# Mutating an antibody against receptor-type tyrosine-protein phosphatase beta

The target was a fibronectin type-III domain of human receptor-type tyrosine-protein phosphatase beta.

Target sequence: PEPVKDLTLRNRSTEDLHVTWSGANGDVDQYEIQLLFNDMKVFPPFHLVNTATEYRFTSLTPGRQYKILVLTISGDVQQSAFIEGFTV

Starting antibody Fv, with each chain numbered sequentially: VH: QVQLQQWGAGLLKPSETLSLTCAVYGGSVRTYYWSWIRQPPGKGLEWIGEIRNRRKINYNPSLKSRVTMSVDTSKNQFSLKVSSVTAADTAVYFCARLNYYQPALDVWGKGTTVTVSS VL: QSVLTQPPSASGTPGQRVSISCSGSSSNIEFSPVWWYQQLPGTAPKLLIFGNKQRPSGVPDRFSGSKSGTSASLAISGLRSEDEADYYCAAWEMSSESIVFGTGTKVTVL

Predicted structure:
Amino acid sequence: PEPVKDLTLRNRSTEDLHVTWSGANGDVDQYEIQLLFNDMKVFPPFHLVNTATEYRFTSLTPGRQYKILVLTISGDVQQSAFIEGFTV
Amino acid sequence: QVQLQQWGAGLLKPSETLSLTCAVYGGSVRTYYWSWIRQPPGKGLEWIGEIRNRRKINYNPSLKSRVTMSVDTSKNQFSLKVSSVTAADTAVYFCARLNYYQPALDVWGKGTTVTVSS
Amino acid sequence: QSVLTQPPSASGTPGQRVSISCSGSSSNIEFSPVWWYQQLPGTAPKLLIFGNKQRPSGVPDRFSGSKSGTSASLAISGLRSEDEADYYCAAWEMSSESIVFGTGTKVTVL
Repeated sequence: PEPVKDLTLRNRSTEDLHVTWSGANGDVDQYEIQLLFNDMKVFPPFHLVNTATEYRFTSLTPGRQYKILVLTISGDVQQSAFIEGFTV
Repeated sequence: QVQLQQWGAGLLKPSETLSLTCAVYGGSVRTYYWSWIRQPPGKGLEWIGEIRNRRKINYNPSLKSRVTMSVDTSKNQFSLKVSSVTAADTAVYFCARLNYYQPALDVWGKGTTVTVSS
Repeated sequence: QSVLTQPPSASGTPGQRVSISCSGSSSNIEFSPVWWYQQLPGTAPKLLIFGNKQRPSGVPDRFSGSKSGTSASLAISGLRSEDEADYYCAAWEMSSESIVFGTGTKVTVL
């Protein structure tokens, strides 16, 4: 599979980060969302349906830099895109 | 609205394998991560692990060597096995859904009591 | 394995405010959202709070959550007899990639 296109931080606040993307090319079974701080996941990873194009993280710690990963999953293979976002 | 119904053998001897099943109604087992949680009598909650599919499984490190989880998409069910049980495995076992929009374990089964005899 | 610490019990009379603390660490509560669960006797846990302070639909606003540093708190205002239950905090433990629950607090309504 290919990574999602146009992964973009649309909005941020003291506790929220909102990201959008365009769907990945090719067959996509699902997307997996991870949020990292210092390279550790800060909550359980979870999946979104293959038509998802956005996610809003809430209840984050203010003044922190996070890495947001969107994994494209197709069968047994995956590919990732990431961006960094920081809360105010 | 997702509902969970769970079952399995409730009385085991030491060294046997605990096997529990949770059926998903009102939704697809393929849509969410699913968890098992247990509670020994008079004690607190212990997360056992979570599963999305055979490639996406995460176990409590303290139990990892004895625990296996699986998903059966044709029956819309997920399952837990705990091998080599002892009296310490006596507990009520719950299945639960991880809802990604909160996220949270927001839907729980009613629990299955498992007793390991001596 | 890490554990979130709660007082074993708390009590109040109807109408009072009861608070339950949940102590964790920089590897869980400081950076990961906190959940709270209510467990009535003989039943499965019920989600009361997610994301530190958010209430699912159907949970009364007299239940509120907060977080400061490595600690979280659940407050029950306007205490009612039906609030008599066990309460558990939970958080994601980053170092072990697992959900950890608090030790539990039995709330008694006098």

Every structure and change in binding described here was predicted by computation, and none was checked by experiment.

## The light chain loops

The first mutant carried light Q54→K, replacing a glutamine that hydrogen-bonded to target T58 and S59. Its predicted binding paralleled that of the starting antibody, which remained the current lead. The lysine kept only the bond to target T58, and light K53 lost its salt bridge to target E15, suggesting some slack in this polar patch.

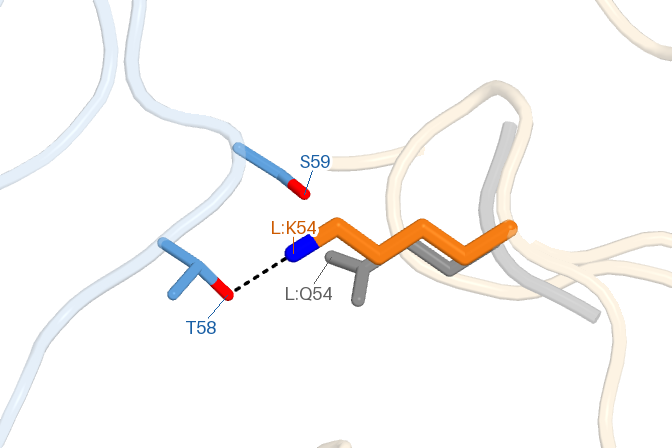
Light Q54→K beside target T58 and S59, with the old side chain in gray, the new one in orange and target residues in blue. Here and below, any dashes link polar atoms that lie close in one sampled model; the discussion ignores those that don't recur across predictions.

Next, light P33→Q was paired with light W92→L. The proline had grazed target V42, F43 and S59, while the tryptophan covered target V42, F43 and P44 and hydrogen-bonded to the K41 backbone. In the model, the pair appeared severely detrimental to binding. The glutamine reached target F43 and the backbone of T58 and S59, but the leucine held only F43 and P44. Reduced coverage of that loop or the loss of proline's rigidity could have been responsible.

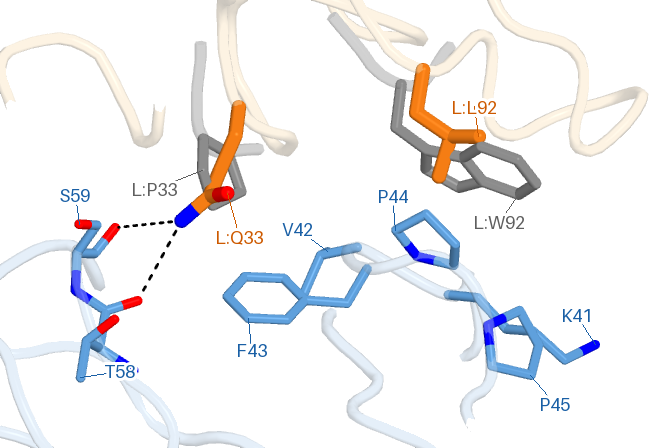
Light W92→L and P33→Q with target K41 through P45, T58 and S59.

Light F31→I and S32→P changed neighbors in CDR-L1. The phenylalanine had rested against target F37, T61 and R64, and the serine had hydrogen-bonded to the target V42 backbone. Computationally, this mutant bound more favorably than the current lead and took its place. The isoleucine settled among target F37, V42 and R64, while the proline only brushed V42. A compact, branched side chain may have fitted that largely hydrophobic patch better, or the proline may have steadied the loop.

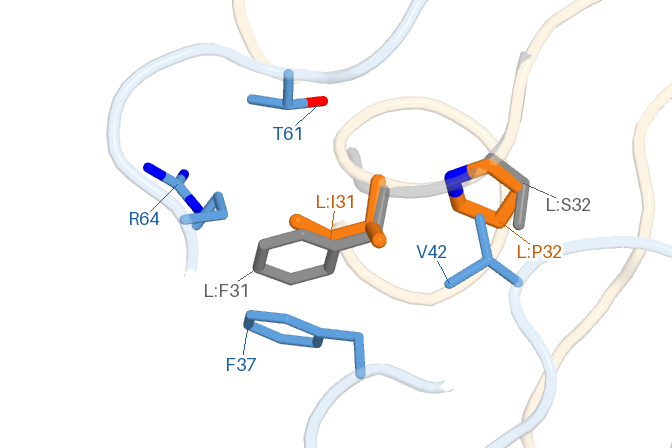
Light F31→I and S32→P with target F37, V42, T61 and R64.

## The heavy chain and the target's strands

Heavy R52→Y came with heavy Y100→H. The arginine had touched target P45, and the tyrosine had lain along target F46, H47 and L48. This variant was predicted to outperform the current lead, so both mutations were carried forward. Heavy Y52 now met target H47, the smaller heavy H100 kept F46, and heavy Y101 gained a hydrogen bond to the H47 backbone. An aromatic partner for the target's histidine plausibly helped, although neither mutation was tested alone.

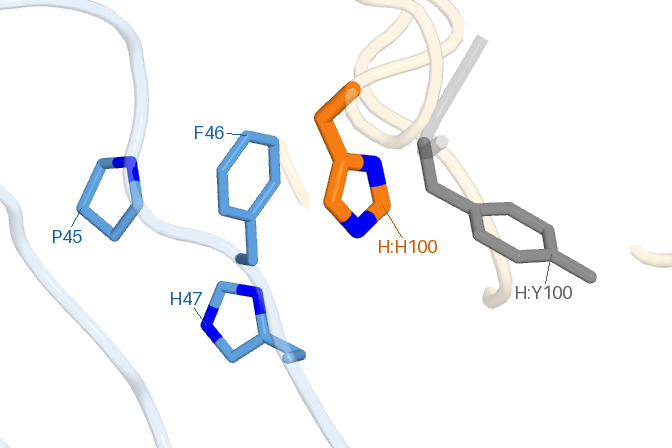
Heavy Y100→H near target P45, F46 and H47, with the old binder superimposed on the new pose.

Heavy K56→D reversed the charge of a lysine salt-bridged to target E32, while light N52→Y enlarged a residue that skimmed target S59. Together they appeared inconsequential for predicted binding, and neither was kept. The aspartate sat near the like charge of target E32, whereas the tyrosine hydrogen-bonded to target E15 and leaned on S59. Those gains may have offset the repulsion.

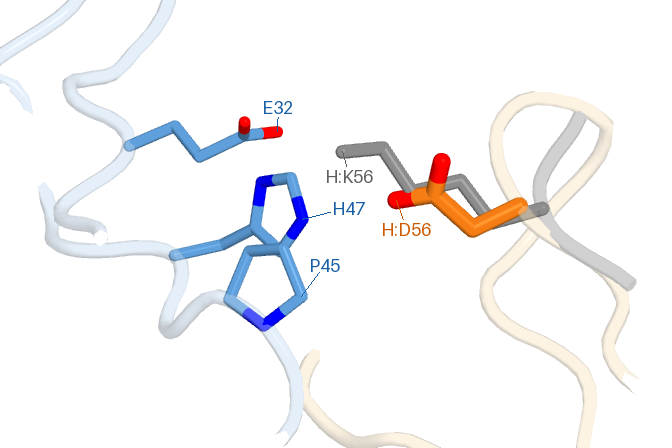
Heavy K56→D with target E32, P45 and H47.

## The hydrophobic stretch from target F37 to F46

Heavy H100→S and light I31→V shrank both side chains. The histidine had contacted target F46; the isoleucine had contacted target F37, V42 and R64, with its backbone bonded to T61. The mutant was computed to bind less favorably than the current lead. The serine retained target F46 and added hydrogen bonds with H47 and Y55, but the valine kept only F37 and V42. An underfilled patch was one possible cause, though the serine could also have contributed.

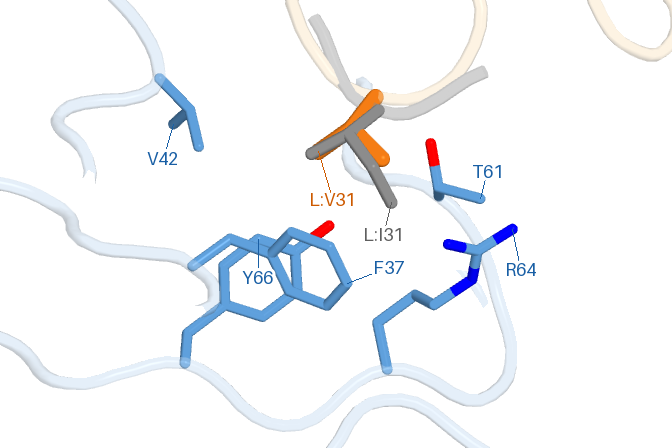
Light I31→V with target F37, V42, T61, R64 and Y66.

Light I31→M then changed that isoleucine alone, at its seat among target F37, V42 and R64. The variant's predicted binding fell below that of the current lead. Methionine reached target F37, T61, R64 and Y66 but gave up V42 and the backbone bond to T61. Its longer, more flexible chain apparently could not make up for isoleucine's shape.

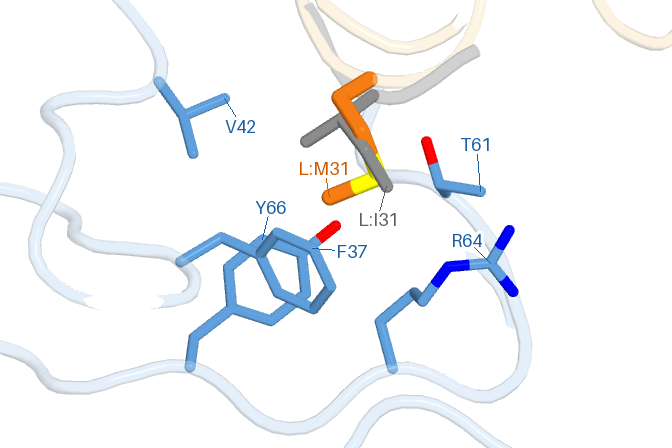
Light I31→M among target F37, V42, T61, R64 and Y66.

Light G51→T replaced a glycine whose backbone bonded to target S59, and light W92→I removed the ring spanning target K41 through P44. The pair appeared neutral for modelled binding and was left behind. Threonine preserved the bond and added contact with target F43. Isoleucine touched target K41, V42 and P44, losing F43 and the bond to the K41 backbone. The threonine may have compensated by covering the phenylalanine.

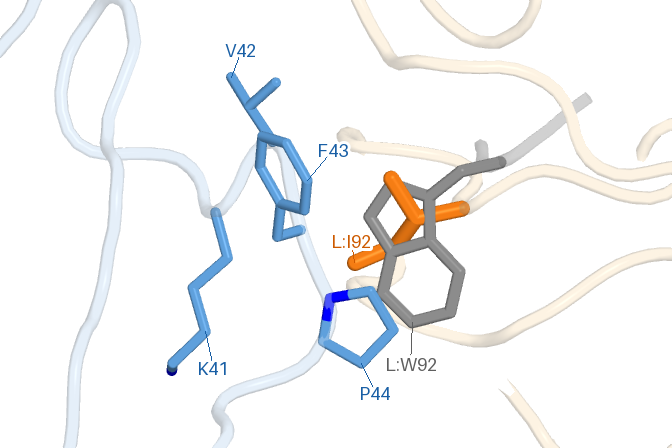
Light W92→I with target K41, V42, F43 and P44.

## CDR-H2 and CDR-H3

Heavy K56→Y revisited the lysine paired with target E32. Computationally, it bound more favorably than the current lead, and it became the new one. The tyrosine hydrogen-bonded to target E32 and Q34 and laid its ring against E32, P45 and H47. Nearby, heavy Y33 gained bonds to target H47 and the P45 backbone. This gain belonged to a single mutation, probably because tyrosine kept a polar link while covering surface that lysine had left open.

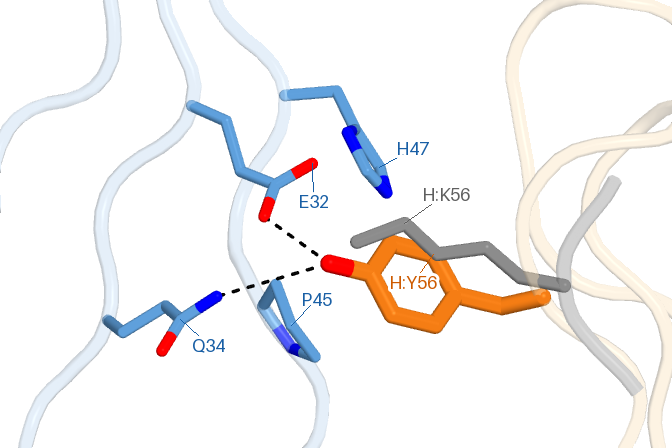
Heavy K56→Y with target E32, Q34, P45 and H47.

Heavy Y52→T and P103→R followed. The tyrosine had bonded to target Q30 and rested against H47, and the proline had touched target F43. This variant was predicted to underperform the current lead. Arginine kept target F43 and added contact and a hydrogen bond with Y55, but threonine made no lasting contact, and heavy Y33 also let go of target H47. Uncovering that histidine was a plausible cost.

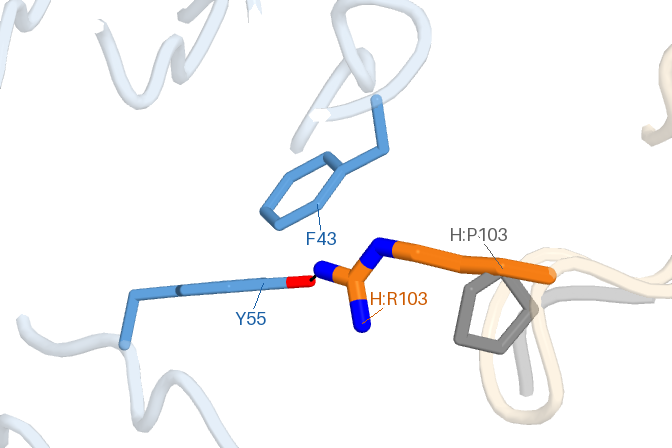
Heavy P103→R with target F43 and Y55.

Heavy A104→E put a charge where alanine had only grazed target F43. It appeared to make little difference to predicted binding, and the current lead stood. The glutamate found no stable partner on the target, which probably explained the tolerance, even though surrounding contacts rearranged.

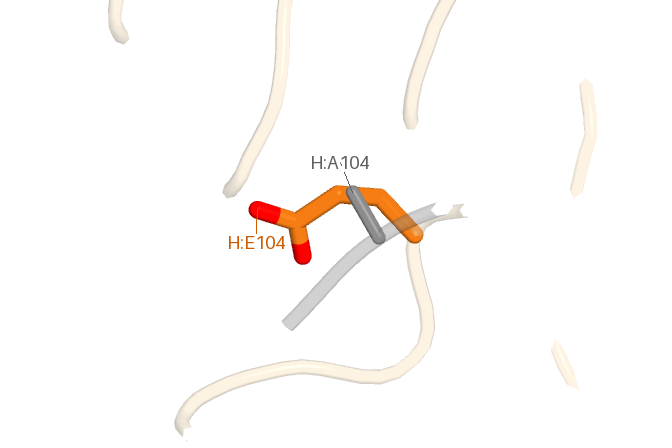
Heavy A104→E, with no target residue near enough to be drawn.

## Around the target's K41 to P44 loop

Light E97→Y replaced the glutamate salt-bridged to target K41. In the calculations it bound comparably to the current lead and was not adopted. The tyrosine lay against the same lysine, so contact with its ring may have stood in for the lost charge pair.

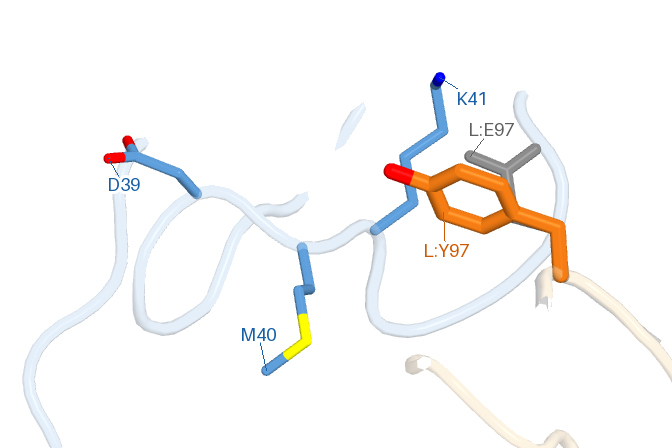
Light E97→Y with target D39, M40 and K41.

Heavy H100→L was combined with light G51→N. The histidine by now touched target F46 and H47, and the glycine's backbone still bonded to target S59. Predicted binding slightly trailed that of the current lead. Leucine contacted target P44 and F46 but not H47. Asparagine touched target S59 without the backbone bond, and light Q54 lost its own bond to that serine. Either change could have accounted for the small decline.

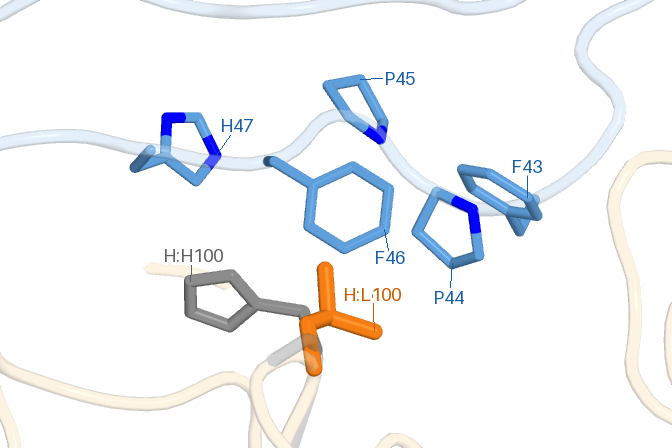
Heavy H100→L with target F43 through H47.

Light I31→L and E97→W altered the isoleucine against target F37, V42 and R64 and the glutamate paired with target K41. The combination appeared detrimental to computed binding. The antibody shifted its pose, with tryptophan spreading over target K41 through P44 and leucine making only glancing contact with M40 and R64. Leucine's different branching may have fitted poorly, or the bulky tryptophan may have moved the antibody off its seat.

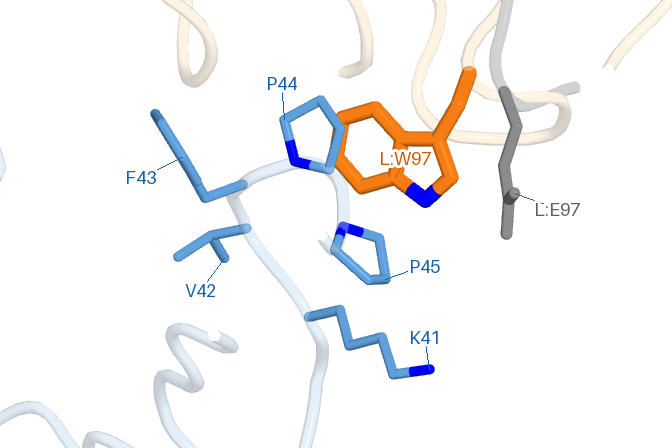
Light E97→W along target K41 through P45, with the old binder superimposed on the new pose.

Heavy Y33→R and light W92→F came next. The tyrosine had touched target P44 and H47 and bonded to H47 and the P45 backbone; the tryptophan had covered target V42 through P44 and bonded to the K41 backbone. Computationally, the mutant bound about as well as the current lead, which stayed. Arginine kept target P44 and H47, and phenylalanine spanned K41 through P44. Both backbone bonds disappeared, suggesting that coverage mattered more here than those bonds.

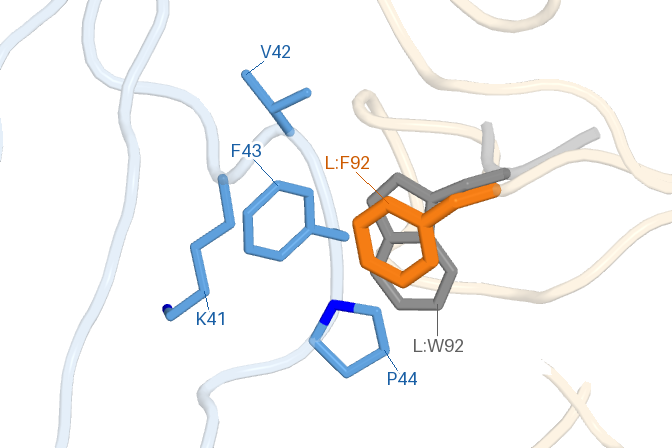
Light W92→F with target K41, V42, F43 and P44.

## The surfaces at target R64 and H47

Light I31→R placed a positive charge where isoleucine met target F37, V42 and R64. This variant was predicted to underperform the current lead by a wide margin. Arginine kept target F37 but lost V42 and sat close to the positive R64, whose salt bridge with light E30 broke. Charge repulsion probably compounded a poorer hydrophobic fit.

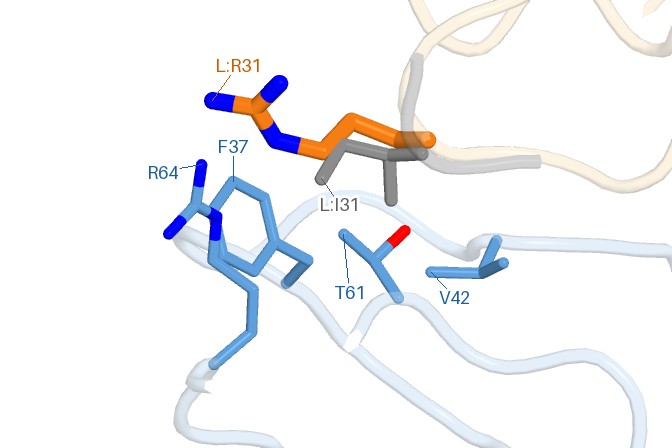
Light I31→R with target F37, V42, T61 and R64.

Heavy H100→Y restored tyrosine where histidine contacted target F46 and H47, and light S95→R replaced a serine that brushed target M40. The pair appeared inconsequential for predicted binding and was not kept. Tyrosine held the same partners and bonded to the target H47 backbone as heavy Y101 lost that bond, while arginine stayed at the fringe. This hinted that the earlier gain from heavy R52→Y and Y100→H owed more to the former.

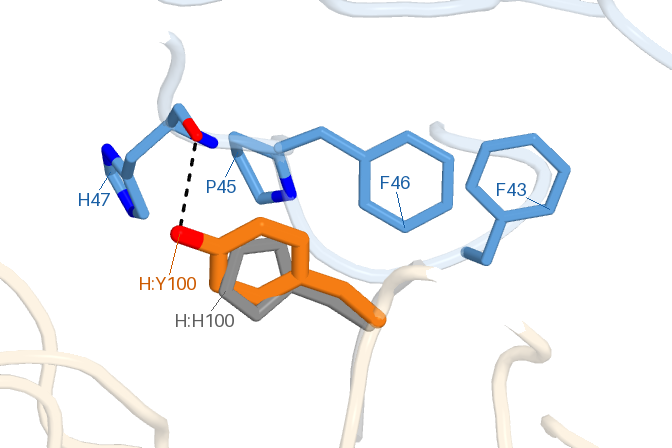
Heavy H100→Y with target F43, P45, F46 and H47.

Heavy Y52→Q and P103→L replaced the tyrosine engaging target Q30 and H47 and the proline against target F43. The mutant was computed to bind comparably to the current lead and did not replace it. Glutamine touched and hydrogen-bonded to target H47, and leucine reached target F43 and F46. Unlike threonine, glutamine was long enough to stay with the histidine, which may have mattered, though the accompanying mutation also differed.

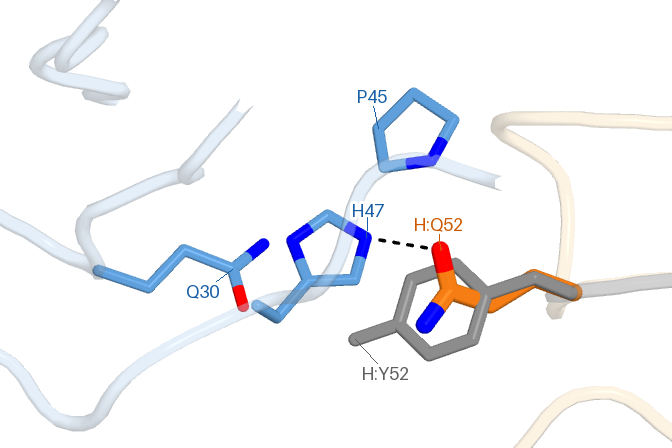
Heavy Y52→Q with target Q30, P45 and H47.

## The interface as a whole

The best design overall combined light F31→I and S32→P with heavy R52→Y, Y100→H and K56→Y. It was predicted to bind far better than the starting antibody, through a confidently modelled interface.

Final sequence: VH: QVQLQQWGAGLLKPSETLSLTCAVYGGSVRTYYWSWIRQPPGKGLEWIGEIYNRRYINYNPSLKSRVTMSVDTSKNQFSLKVSSVTAADTAVYFCARLNHYQPALDVWGKGTTVTVSS VL: QSVLTQPPSASGTPGQRVSISCSGSSSNIEIPPVWWYQQLPGTAPKLLIFGNKQRPSGVPDRFSGSKSGTSASLAISGLRSEDEADYYCAAWEMSSESIVFGTGTKVTVL

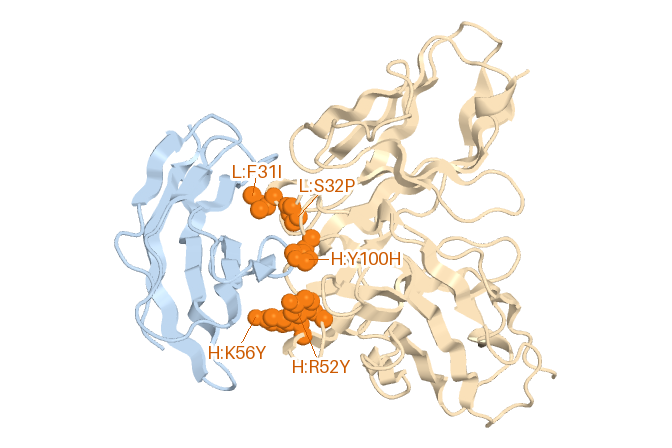
The final complex, with the target in pale blue, the binder in pale orange and side chains that differ from the start as orange spheres.

On the light chain, the predictions favored isoleucine at position 31, fitted against target F37, V42 and R64. Methionine there was worse and arginine far worse, while valine and leucine each appeared in a losing pair. Light W92 and M94 covered the target's M40 to P44 loop. Mutants with phenylalanine or isoleucine at light 92 held level while keeping contact with target K41 and V42; the one with leucine, which also lacked light P33, lost those contacts and fell sharply.

On the heavy chain, the predictions favored tyrosine at position 56, hydrogen-bonding to target E32 and Q34 with its ring against P45 and H47. They also leaned toward a residue at heavy 52 that reached target H47, such as tyrosine or glutamine, and an aromatic at heavy 100 against target F46, although that evidence came from paired mutations. Light 54, light 97 and heavy 104 each tolerated a single substitution.

Overall, the modelled target rewarded closely fitted hydrophobic side chains on its loop and polar aromatics along its strands. The changes to avoid were those that uncovered target V42, left heavy 52 short of the target, or put a positive charge beside target R64.